# Shaping a nanobody against CheD

The target was the probable chemoreceptor glutamine deamidase CheD, a bacterial protein, and the binder was a nanobody. All structures and binding outcomes described here were computed, not measured in experiments.

Target sequence: MPPEPPRTLPGYEHIKRYWDYHIHAHIAKILPGESYVTRHDEIITTVVGSCVSACIRDVVNNIGGMNHFMLPAQQLNSSEWEATHVSAAMRYGNYAMEHVVNEILKYGGKRQYLEVKLFGGGQIMKNMANIGQQNIEFVRNYVRLEGLKLVAEDLGDIYPRKIMFYPLTGLVRIKKLRAMEQAILEREKMYQSNLQKQPVGGDVDLF

Starting nanobody: EVQLVESGGGLVQAGGSLRLSCVASGISSDFVAIAWYRQPPGNERDWVATINPFRKGYADSVKGRFTVSRDNAKNTLYLQMNSLEPEDTATYYCWDYFEDIWGQGTLVTVSS

Predicted complex (target, then binder):
């Protein structure tokens, strides 16, 4: 019988988790638009194409998490945008990053102990030029402006990435994928389409 | 390119011991190579032991006799096999779950 998974933190009960007999660990698999934070010896995995994933941990207090997001379509007039407004895309990206950080802090982390690793932003969709680059620019700027310690990154290029993150140790493995590209493209197109159809979850309170 | 090479197999008497090594190459400092499997003659490949950053796991048939360990500085996975039985005769493989790659295997023969 597989061992019982540890209880999630509140709000993560919907995240798909399973015991992998081969790796002898619980795995939490997050999809585009999801995040997961844990204090337990779980592995978090995802596959990013043009999306980005931030792997964030407190190196002292044994808590960490991971997100998976892309910016929704942005306004075309960037000069106006820079001068006076925070776009819906910027609000969504800020939320995606701040949610993971704030959950870590809420459940015992300290900002001074956070380390960040960033992955993704590949150019995997020909007709969606610059999406990956926009995601990269956003997440690098966020980490810099918020004073978070960036300790590793693997961003850009033309491949999707499979990511496996051990929050309690900080270890991350990445594999650049070739054979899975079509299914990844379809999933990301669906995620992008959903972001366009709905009010961006940017009505969420940000700190 | 990631490559796994097993060594340390051979012929041993029942009750004896062997230590297998699996050396990984082409892997970054974040290496987490993971498991030993074995394939008895004429049979399918069976899980033997796993090590990850949190814990070690063993098949029931080897608990208390086999110990998995890792030297990250050498990118090497070990399998210490004690109190060997003829049923332990197999080709032993190491496996990196994340890359889904296997070594070529090392043969262990336990004579009665």
């Amino acid at each position: 019988m597989p061992p019982e998974p540890p209880r999630t933190l509140p709000g993560y009960e919907h995240i798909k988790r399973y015991w992998d007999y081969h790796i002898h660990a619980h795995i939490a698999k997050i999809l585009p638009g999801e995040s997961y934070v844990t204090r337990h010896d779980e592995i978090i995995t995802t596959v990013v194409g043009s999306c980005v994933s931030a792997c964030i941990r407190d190196v002292v207090n044994n808590i960490g998490g991971m997100n998976h997001f892309m910016l929704p379509a942005q306004q075309l007039n960037s000069s106006e945008w820079e001068a006076t407004h925070v776009s819906a895309a910027m609000r969504y990206g800020n939320y995606a990053m701040e949610h993971v950080v704030n959950e870590i802090l809420k459940y015992g982390g300290k900002r001074q102990y956070l380390e960040v690793k960033l992955f993704g932003g590949g150019q995997i969709m020909k007709n969606m030029a610059n999406i990956g680059q926009q995601n990269i620019e956003f997440v690098r700027n966020y980490v810099r402006l918020e004073g978070l310690k960036l300790v590793a990154e693997d961003l850009g290029d033309i491949y999707p990435r499979k990511i496996m993150f051990y929050p309690l140790t900080g270890l991350v493995r990445i594999k650049k994928l070739r054979a899975m590209e079509q299914a990844i493209l379809e999933r990301e197109k669906m995620y992008q389409s959903n972001l366009q159809k709905q009010p961006v979850g940017g009505d969420v309170d940000l700190f | 390119e990631v490559q796994l090479v097993e060594s340390g197999g051979g012929l041993v008497q029942a009750g004896g011991s062997l230590r297998l090594s699996c050396v990984a190459s082409g892997i970054s400092s974040d290496f987490v190579a993971i498991a030993w499997y074995r394939q008895p003659p004429g049979n399918e490949r069976d899980w033997v032991a796993t090590i990850n950053p949190f814990r070690k796991g063993y098949a029931d048939s080897v608990k208390g006799r086999f110990t998995v360990s890792r030297d990250n500085a050498k990118n090497t996975l070990y399998l210490q096999m004690n109190s060997l039985e003829p049923e332990d005769t197999a080709t032993y493989y190491c496996w990196d779950y994340f890359e889904d790659i296997w070594g070529q295997g090392t043969l262990v023969t336990v004579s009665s």

Numbering runs sequentially along each chain, not by an antibody scheme, and every substitution was in the nanobody.

The starting design straddled a target loop and the neighbouring strands, mainly through its three binding loops, CDR1 to CDR3. Nanobody Tyr37, Thr50 and Asn52 hydrogen-bonded to the target's His22 to His24 stretch. In CDR3, Phe98 lay across the strands bearing target Met164 and Arg173, while Asp96 and Glu99 formed salt bridges with that arginine. This design was the first lead.

## 1. Positions 53 and 97

The first mutant changed proline 53 to threonine and tyrosine 97 to glutamate. The proline had rested on target Tyr166, and the tyrosine on target Asp20, Ile23 and Met164. Predicted binding was reduced, and no reliable pose emerged. Glutamate may have been repelled by Asp20, the tyrosine's hydrogen-bond partner.

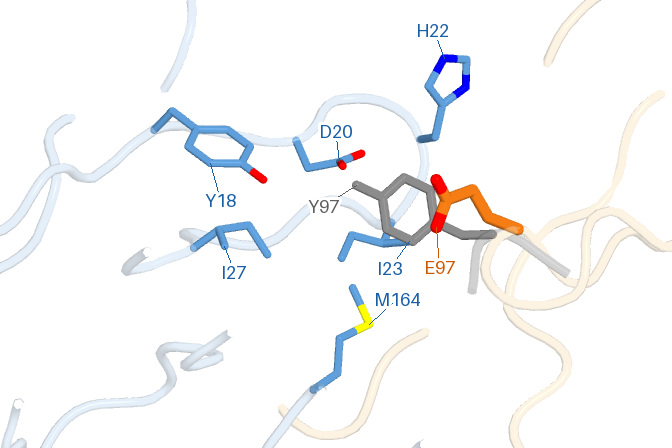
Tyrosine 97 (old, gray) to glutamate (new, orange), near target Asp20, Ile23 and Met164 (blue). Here and below, any dashes link polar atoms that lie close in one sampled model; the text goes by what most predictions agree on, which may be fewer bonds.

## 2. Positions 30 and 53

Aspartate 30 to valine accompanied proline 53 to leucine. The aspartate had grazed target Leu171 and Arg173, while the proline met Tyr166. Predicted affinity fell sharply. The mutant could not be placed confidently, though losing proline's rigidity may have loosened CDR2.

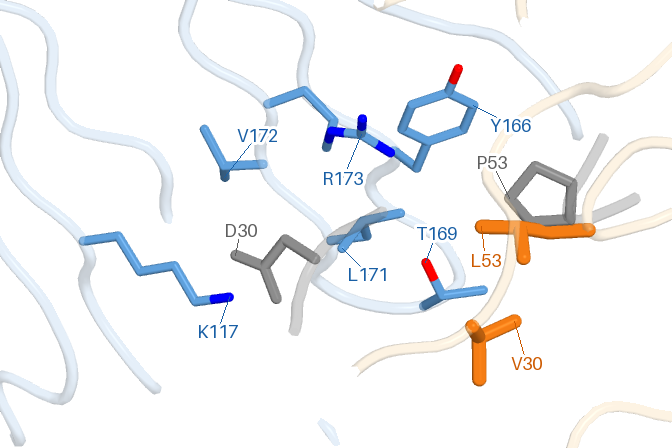
Proline 53 to leucine and aspartate 30 to valine, near target Tyr166, Leu171 and Arg173.

## 3. Positions 32, 98 and 99

Valine 32 to leucine, phenylalanine 98 to tryptophan and glutamate 99 to tryptophan all replaced residues touching target Arg173. The mutant ranked worse than the start. Its pose was uncertain, but three larger side chains plausibly crowded the arginine.

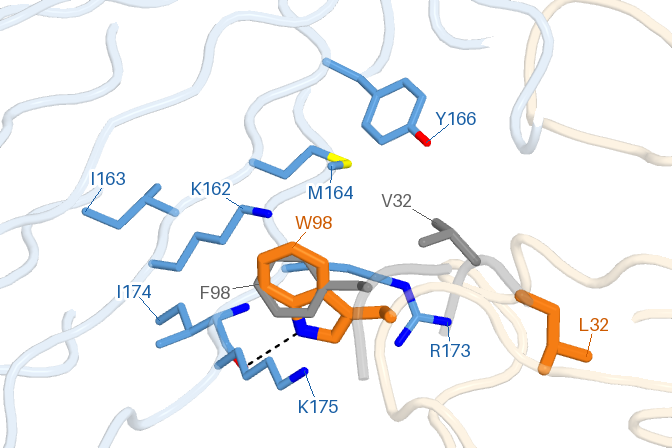
Phenylalanine 98 to tryptophan and valine 32 to leucine, near target Met164, Tyr166 and Arg173.

## 4. Positions 96, 97 and 98

Next came aspartate 96 to asparagine, tyrosine 97 to leucine and phenylalanine 98 to arginine. Their target partners had included Arg173, Asp20 and Met164, respectively. Predicted binding was greatly reduced, with no dependable pose. Removing an acid and adding a base probably suited this lysine- and arginine-rich patch poorly.

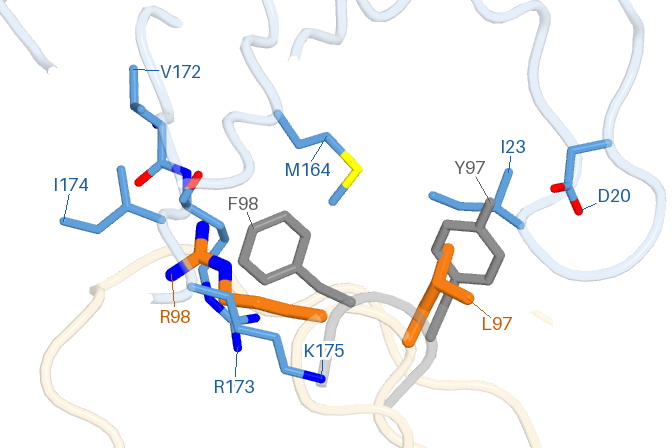
Tyrosine 97 to leucine and phenylalanine 98 to arginine, overlaid on the earlier pose near target Ile23 and Arg173.

## 5. Positions 95 and 98

Tryptophan 95 to tyrosine and phenylalanine 98 to tyrosine altered the rings lying against target His22 and Met164, respectively. This pair underperformed in silico. No trustworthy structure resulted, though partly burying a new hydroxyl at nanobody position 98 could have been costly.

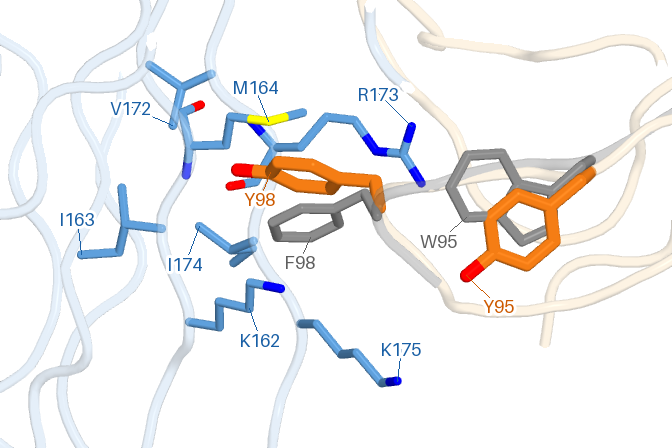
Phenylalanine 98 and tryptophan 95, each to tyrosine, overlaid on the earlier pose with target Met164 and Arg173.

## 6. Positions 53 and 99

Proline 53 to tyrosine replaced a contact with target Tyr166, and glutamate 99 to arginine reversed a charge beside target Arg173 and Lys175. Predicted affinity was lower. Bulk or charge repulsion might have been responsible, but the binding geometry was unresolved.

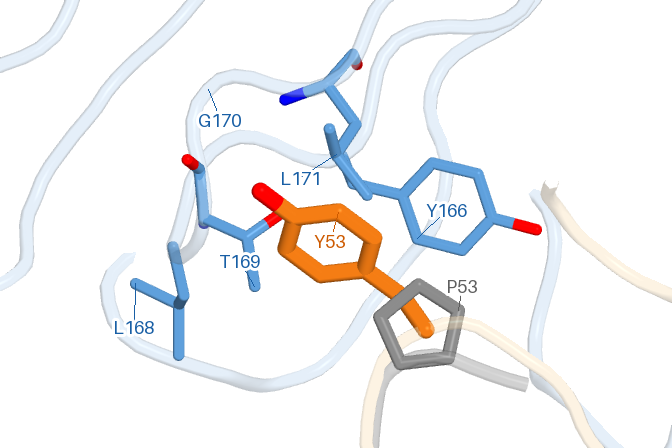
Proline 53 to tyrosine, overlaid on the earlier pose near target Tyr166 and Leu171.

## 7. Positions 52 and 98

This mutant combined asparagine 52 to glycine with phenylalanine 98 to leucine. The asparagine had hydrogen-bonded to the backbone of target Ile23 and His24, and the phenylalanine had covered the strands. Predicted binding was essentially unchanged, so the start remained the current lead.

Glycine made no lasting contact, but leucine kept most of the ring's partners. Nanobody Phe54 gained packing against target Leu168 and Thr169, perhaps offsetting the lost polar bonds.

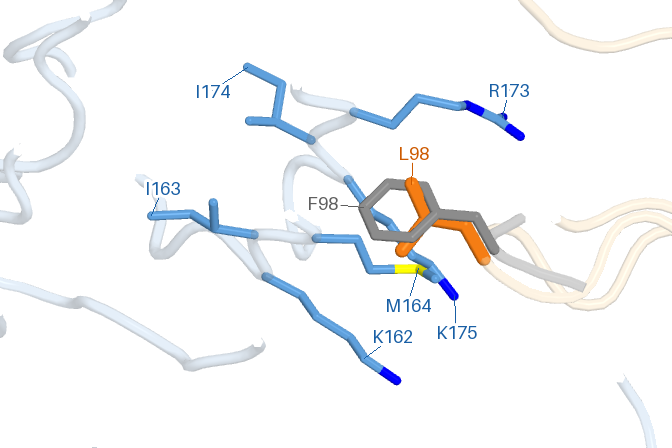
Phenylalanine 98 to leucine, near target Lys162, Met164 and Lys175.

## 8. Positions 54, 97 and 99

The substitutions were phenylalanine 54 to leucine, tyrosine 97 to proline and glutamate 99 to leucine. On the target, the phenylalanine had touched Asp41, Glu42 and Tyr166, the tyrosine had bonded to Asp20, and the glutamate had paired with Arg173. Predicted affinity rose, and all three were carried forward in the current lead.

Leu54 met target Asp41 and Leu168, Pro97 sat against target His22 and Ile23, and Leu99 lay along target Arg173. Proline may have stiffened CDR3 in a useful shape, although no substitution was tested alone.

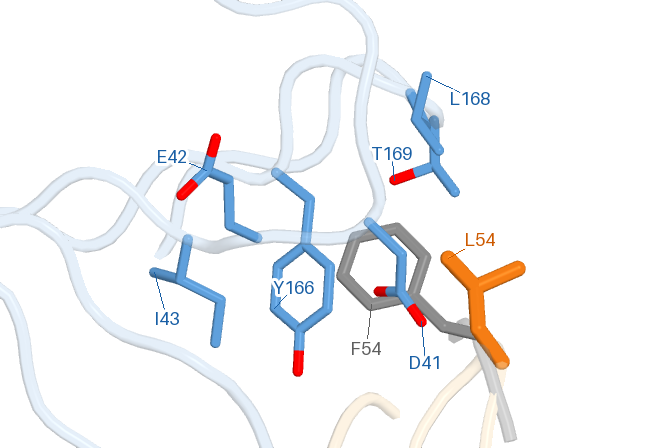
Phenylalanine 54 to leucine, near target Asp41, Tyr166 and Leu168.

## 9. Positions 33 and 98

Alanine 33 to tyrosine enlarged a residue touching target Ile23, while phenylalanine 98 to methionine removed the ring over target Met164. The mutant ranked far worse than the current lead and had no convincing pose. Tyrosine may have been too large, or methionine too flexible.

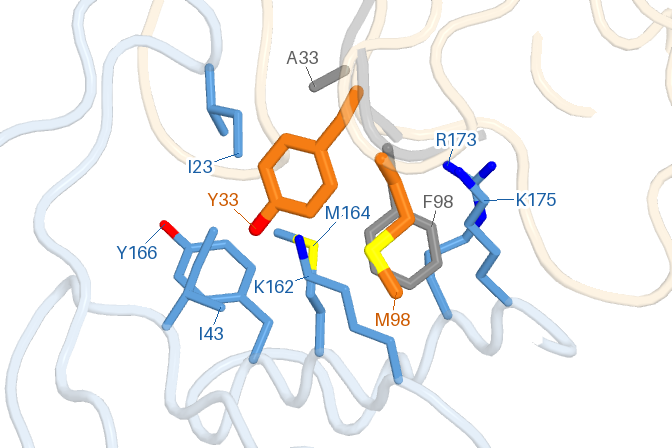
Phenylalanine 98 to methionine and alanine 33 to tyrosine, near target Ile23 and Met164.

## 10. Positions 31, 98 and 99

Phenylalanine 31 to leucine joined phenylalanine 98 to leucine and leucine 99 to glutamate. The first site had no stable contact, and the others both touched target Arg173. Predicted affinity fell.

Glu99 regained its salt bridge, and Leu98 kept most of the packing while adding a backbone hydrogen bond to target Lys175. These contacts did not explain the decline.

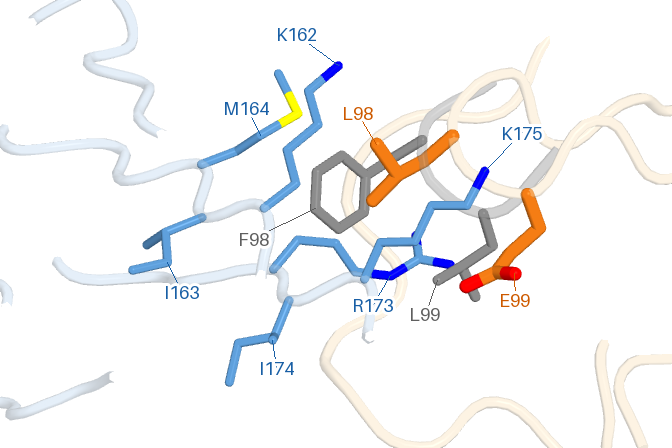
Phenylalanine 98 to leucine and leucine 99 to glutamate, near target Arg173 and Lys175.

## 11. Positions 32, 95 and 98

This mutant carried valine 32 to leucine, tryptophan 95 to histidine and phenylalanine 98 to tyrosine. The valine had touched target Tyr166, Leu171 and Arg173, the tryptophan His22, and the phenylalanine the strands. It underperformed the current lead in silico.

Tyr98 hydrogen-bonded to the backbone of target Lys162 and Lys175, but Leu32 and His95 largely lost contact. The lost packing probably outweighed the new bonds.

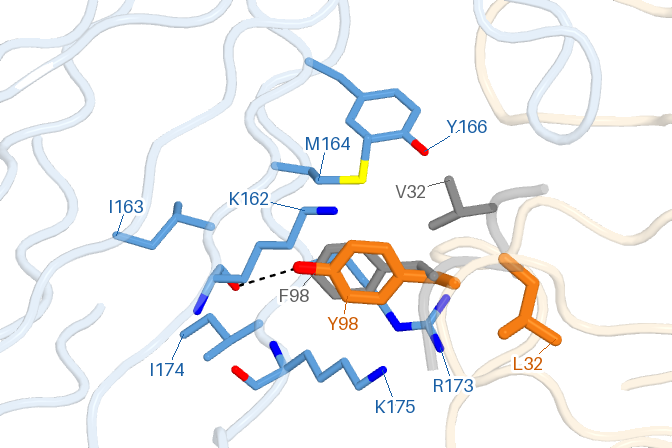
Phenylalanine 98 to tyrosine and valine 32 to leucine, near target Lys162, Tyr166 and Lys175.

## 12. Positions 29 and 97

Serine 29 to isoleucine was paired with proline 97 to threonine. The serine had only brushed target Leu171, whereas the proline leaned on His22 and Ile23. Predicted affinity was much lower, and the pose was indeterminate. CDR3 may have needed proline's constraint, though the isoleucine could also have contributed.

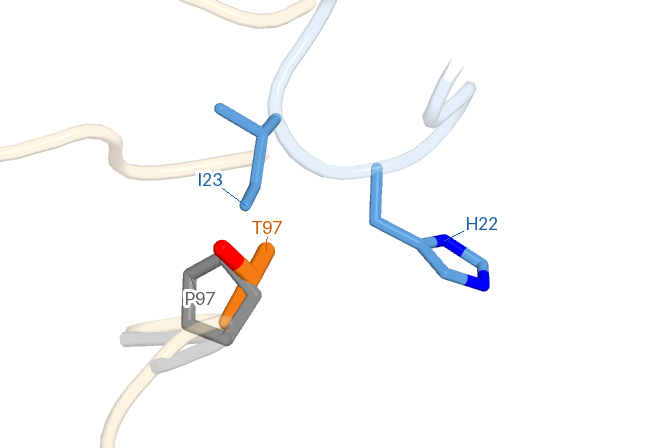
Proline 97 to threonine, near target His22 and Ile23.

## 13. Positions 33 and 55

Alanine 33 to leucine came with arginine 55 to serine. The alanine had touched target Ile23, and the arginine had lain against target Trp19 and His24 while pairing with Asp41. Predicted binding improved, and both substitutions entered the current lead.

Leu33 packed against target Ile23, and Ser55 hydrogen-bonded to the backbone of target His24. Fuller hydrophobic packing, the new bond or both may have repaid the lost salt bridge.

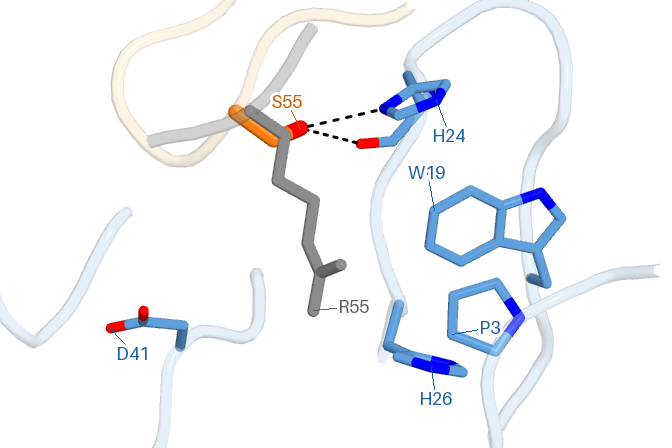
Arginine 55 to serine, near target Trp19, His24 and Asp41.

## 14. Positions 50 and 57

Threonine 50 to leucine and glycine 57 to arginine both altered CDR2. The threonine had bonded to the backbone of target His22 and touched Ile23 and His24, while the glycine skimmed His24. Predicted binding was strongly reduced.

Arg57 hydrogen-bonded to target His24, but nanobody positions 50 and 55 lost their bonds to the target backbone. The added bulk likely disturbed this close fit.

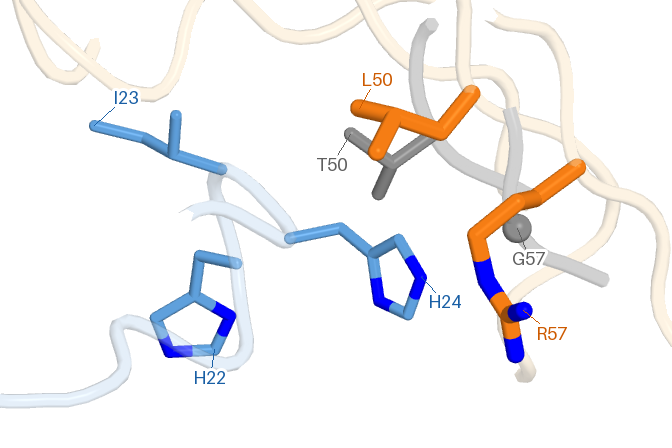
Threonine 50 to leucine and glycine 57 to arginine, near target His22, Ile23 and His24.

## 15. Positions 52, 56 and 57

Asparagine 52 to leucine was combined with lysine 56 to threonine and glycine 57 to asparagine. Asn52 had bonded to the backbone of target Ile23 and His24, while the other two scarcely reached His24. The mutant ranked worse.

Leu52 touched target Ala25, Thr56 made no persistent contact, and Asn57 bonded to the backbone of target His24. Nanobody Thr50 switched its bond from target His22 to Ile23, suggesting a shifted, less favorable network.

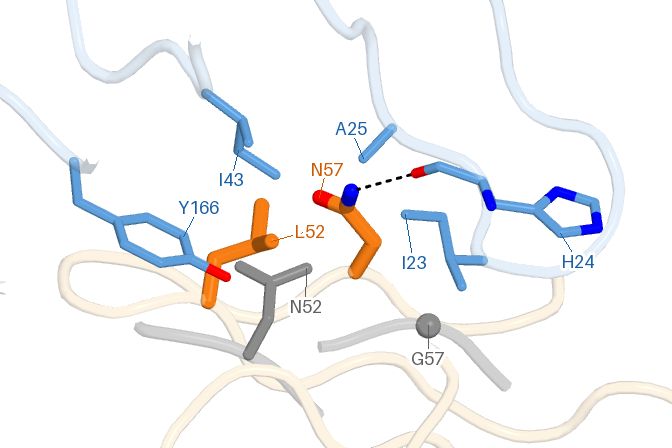
Asparagine 52 to leucine and glycine 57 to asparagine, near target Ile23, His24 and Ala25.

## 16. Positions 57 and 96

Glycine 57 to glutamine added a side chain near target His24, and aspartate 96 to tryptophan replaced the salt-bridge partner of target Arg173. Predicted affinity fell steeply. No credible pose was obtained, but trading that charge pair for a bulky ring was a plausible cause.

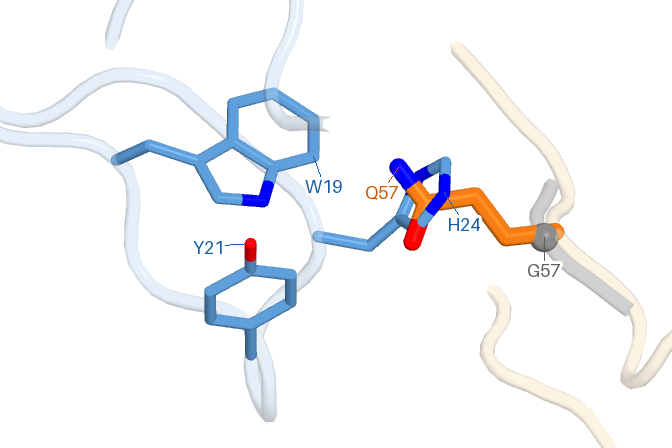
Glycine 57 to glutamine, overlaid on the earlier pose near target Trp19, Tyr21 and His24.

## The final design and what CheD wants

Mutant 13 was the overall best, carrying Leu33, Leu54, Ser55, Pro97 and Leu99. It ranked far better than the start, with moderate confidence in its predicted interface.

Final nanobody: EVQLVESGGGLVQAGGSLRLSCVASGISSDFVLIAWYRQPPGNERDWVATINPLSKGYADSVKGRFTVSRDNAKNTLYLQMNSLEPEDTATYYCWDPFLDIWGQGTLVTVSS

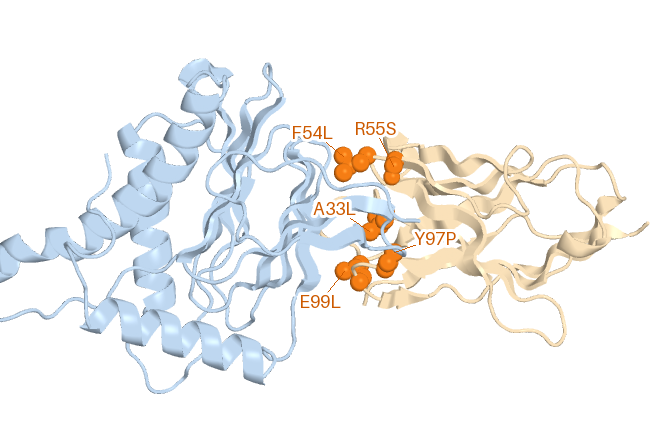
The final complex, with CheD pale blue, the nanobody pale orange and side chains that differ from the start as orange spheres.

Along target His22 to His24, the predictions favored small polar binder residues that bond to backbone (Thr50, Asn52 and Ser55), flanked by packing from Leu33, Trp95 and Pro97. Near target Tyr166 and Leu171, they favored the modestly sized hydrophobic binder residues Val32, Pro53 and Leu54. Around target Met164, Arg173 and Lys175, they favored the binder's Phe98 and Leu99 for packing and Asp96 for a salt bridge.

The predictions disfavored mutants that added positive charge to CDR3, enlarged binder positions 32, 57 or 98, or replaced Thr50, Pro53, Asp96 or Pro97. Because substitutions always came in groups, these preferences remain inferences. Overall, a snug fit appeared to matter more than extra salt bridges.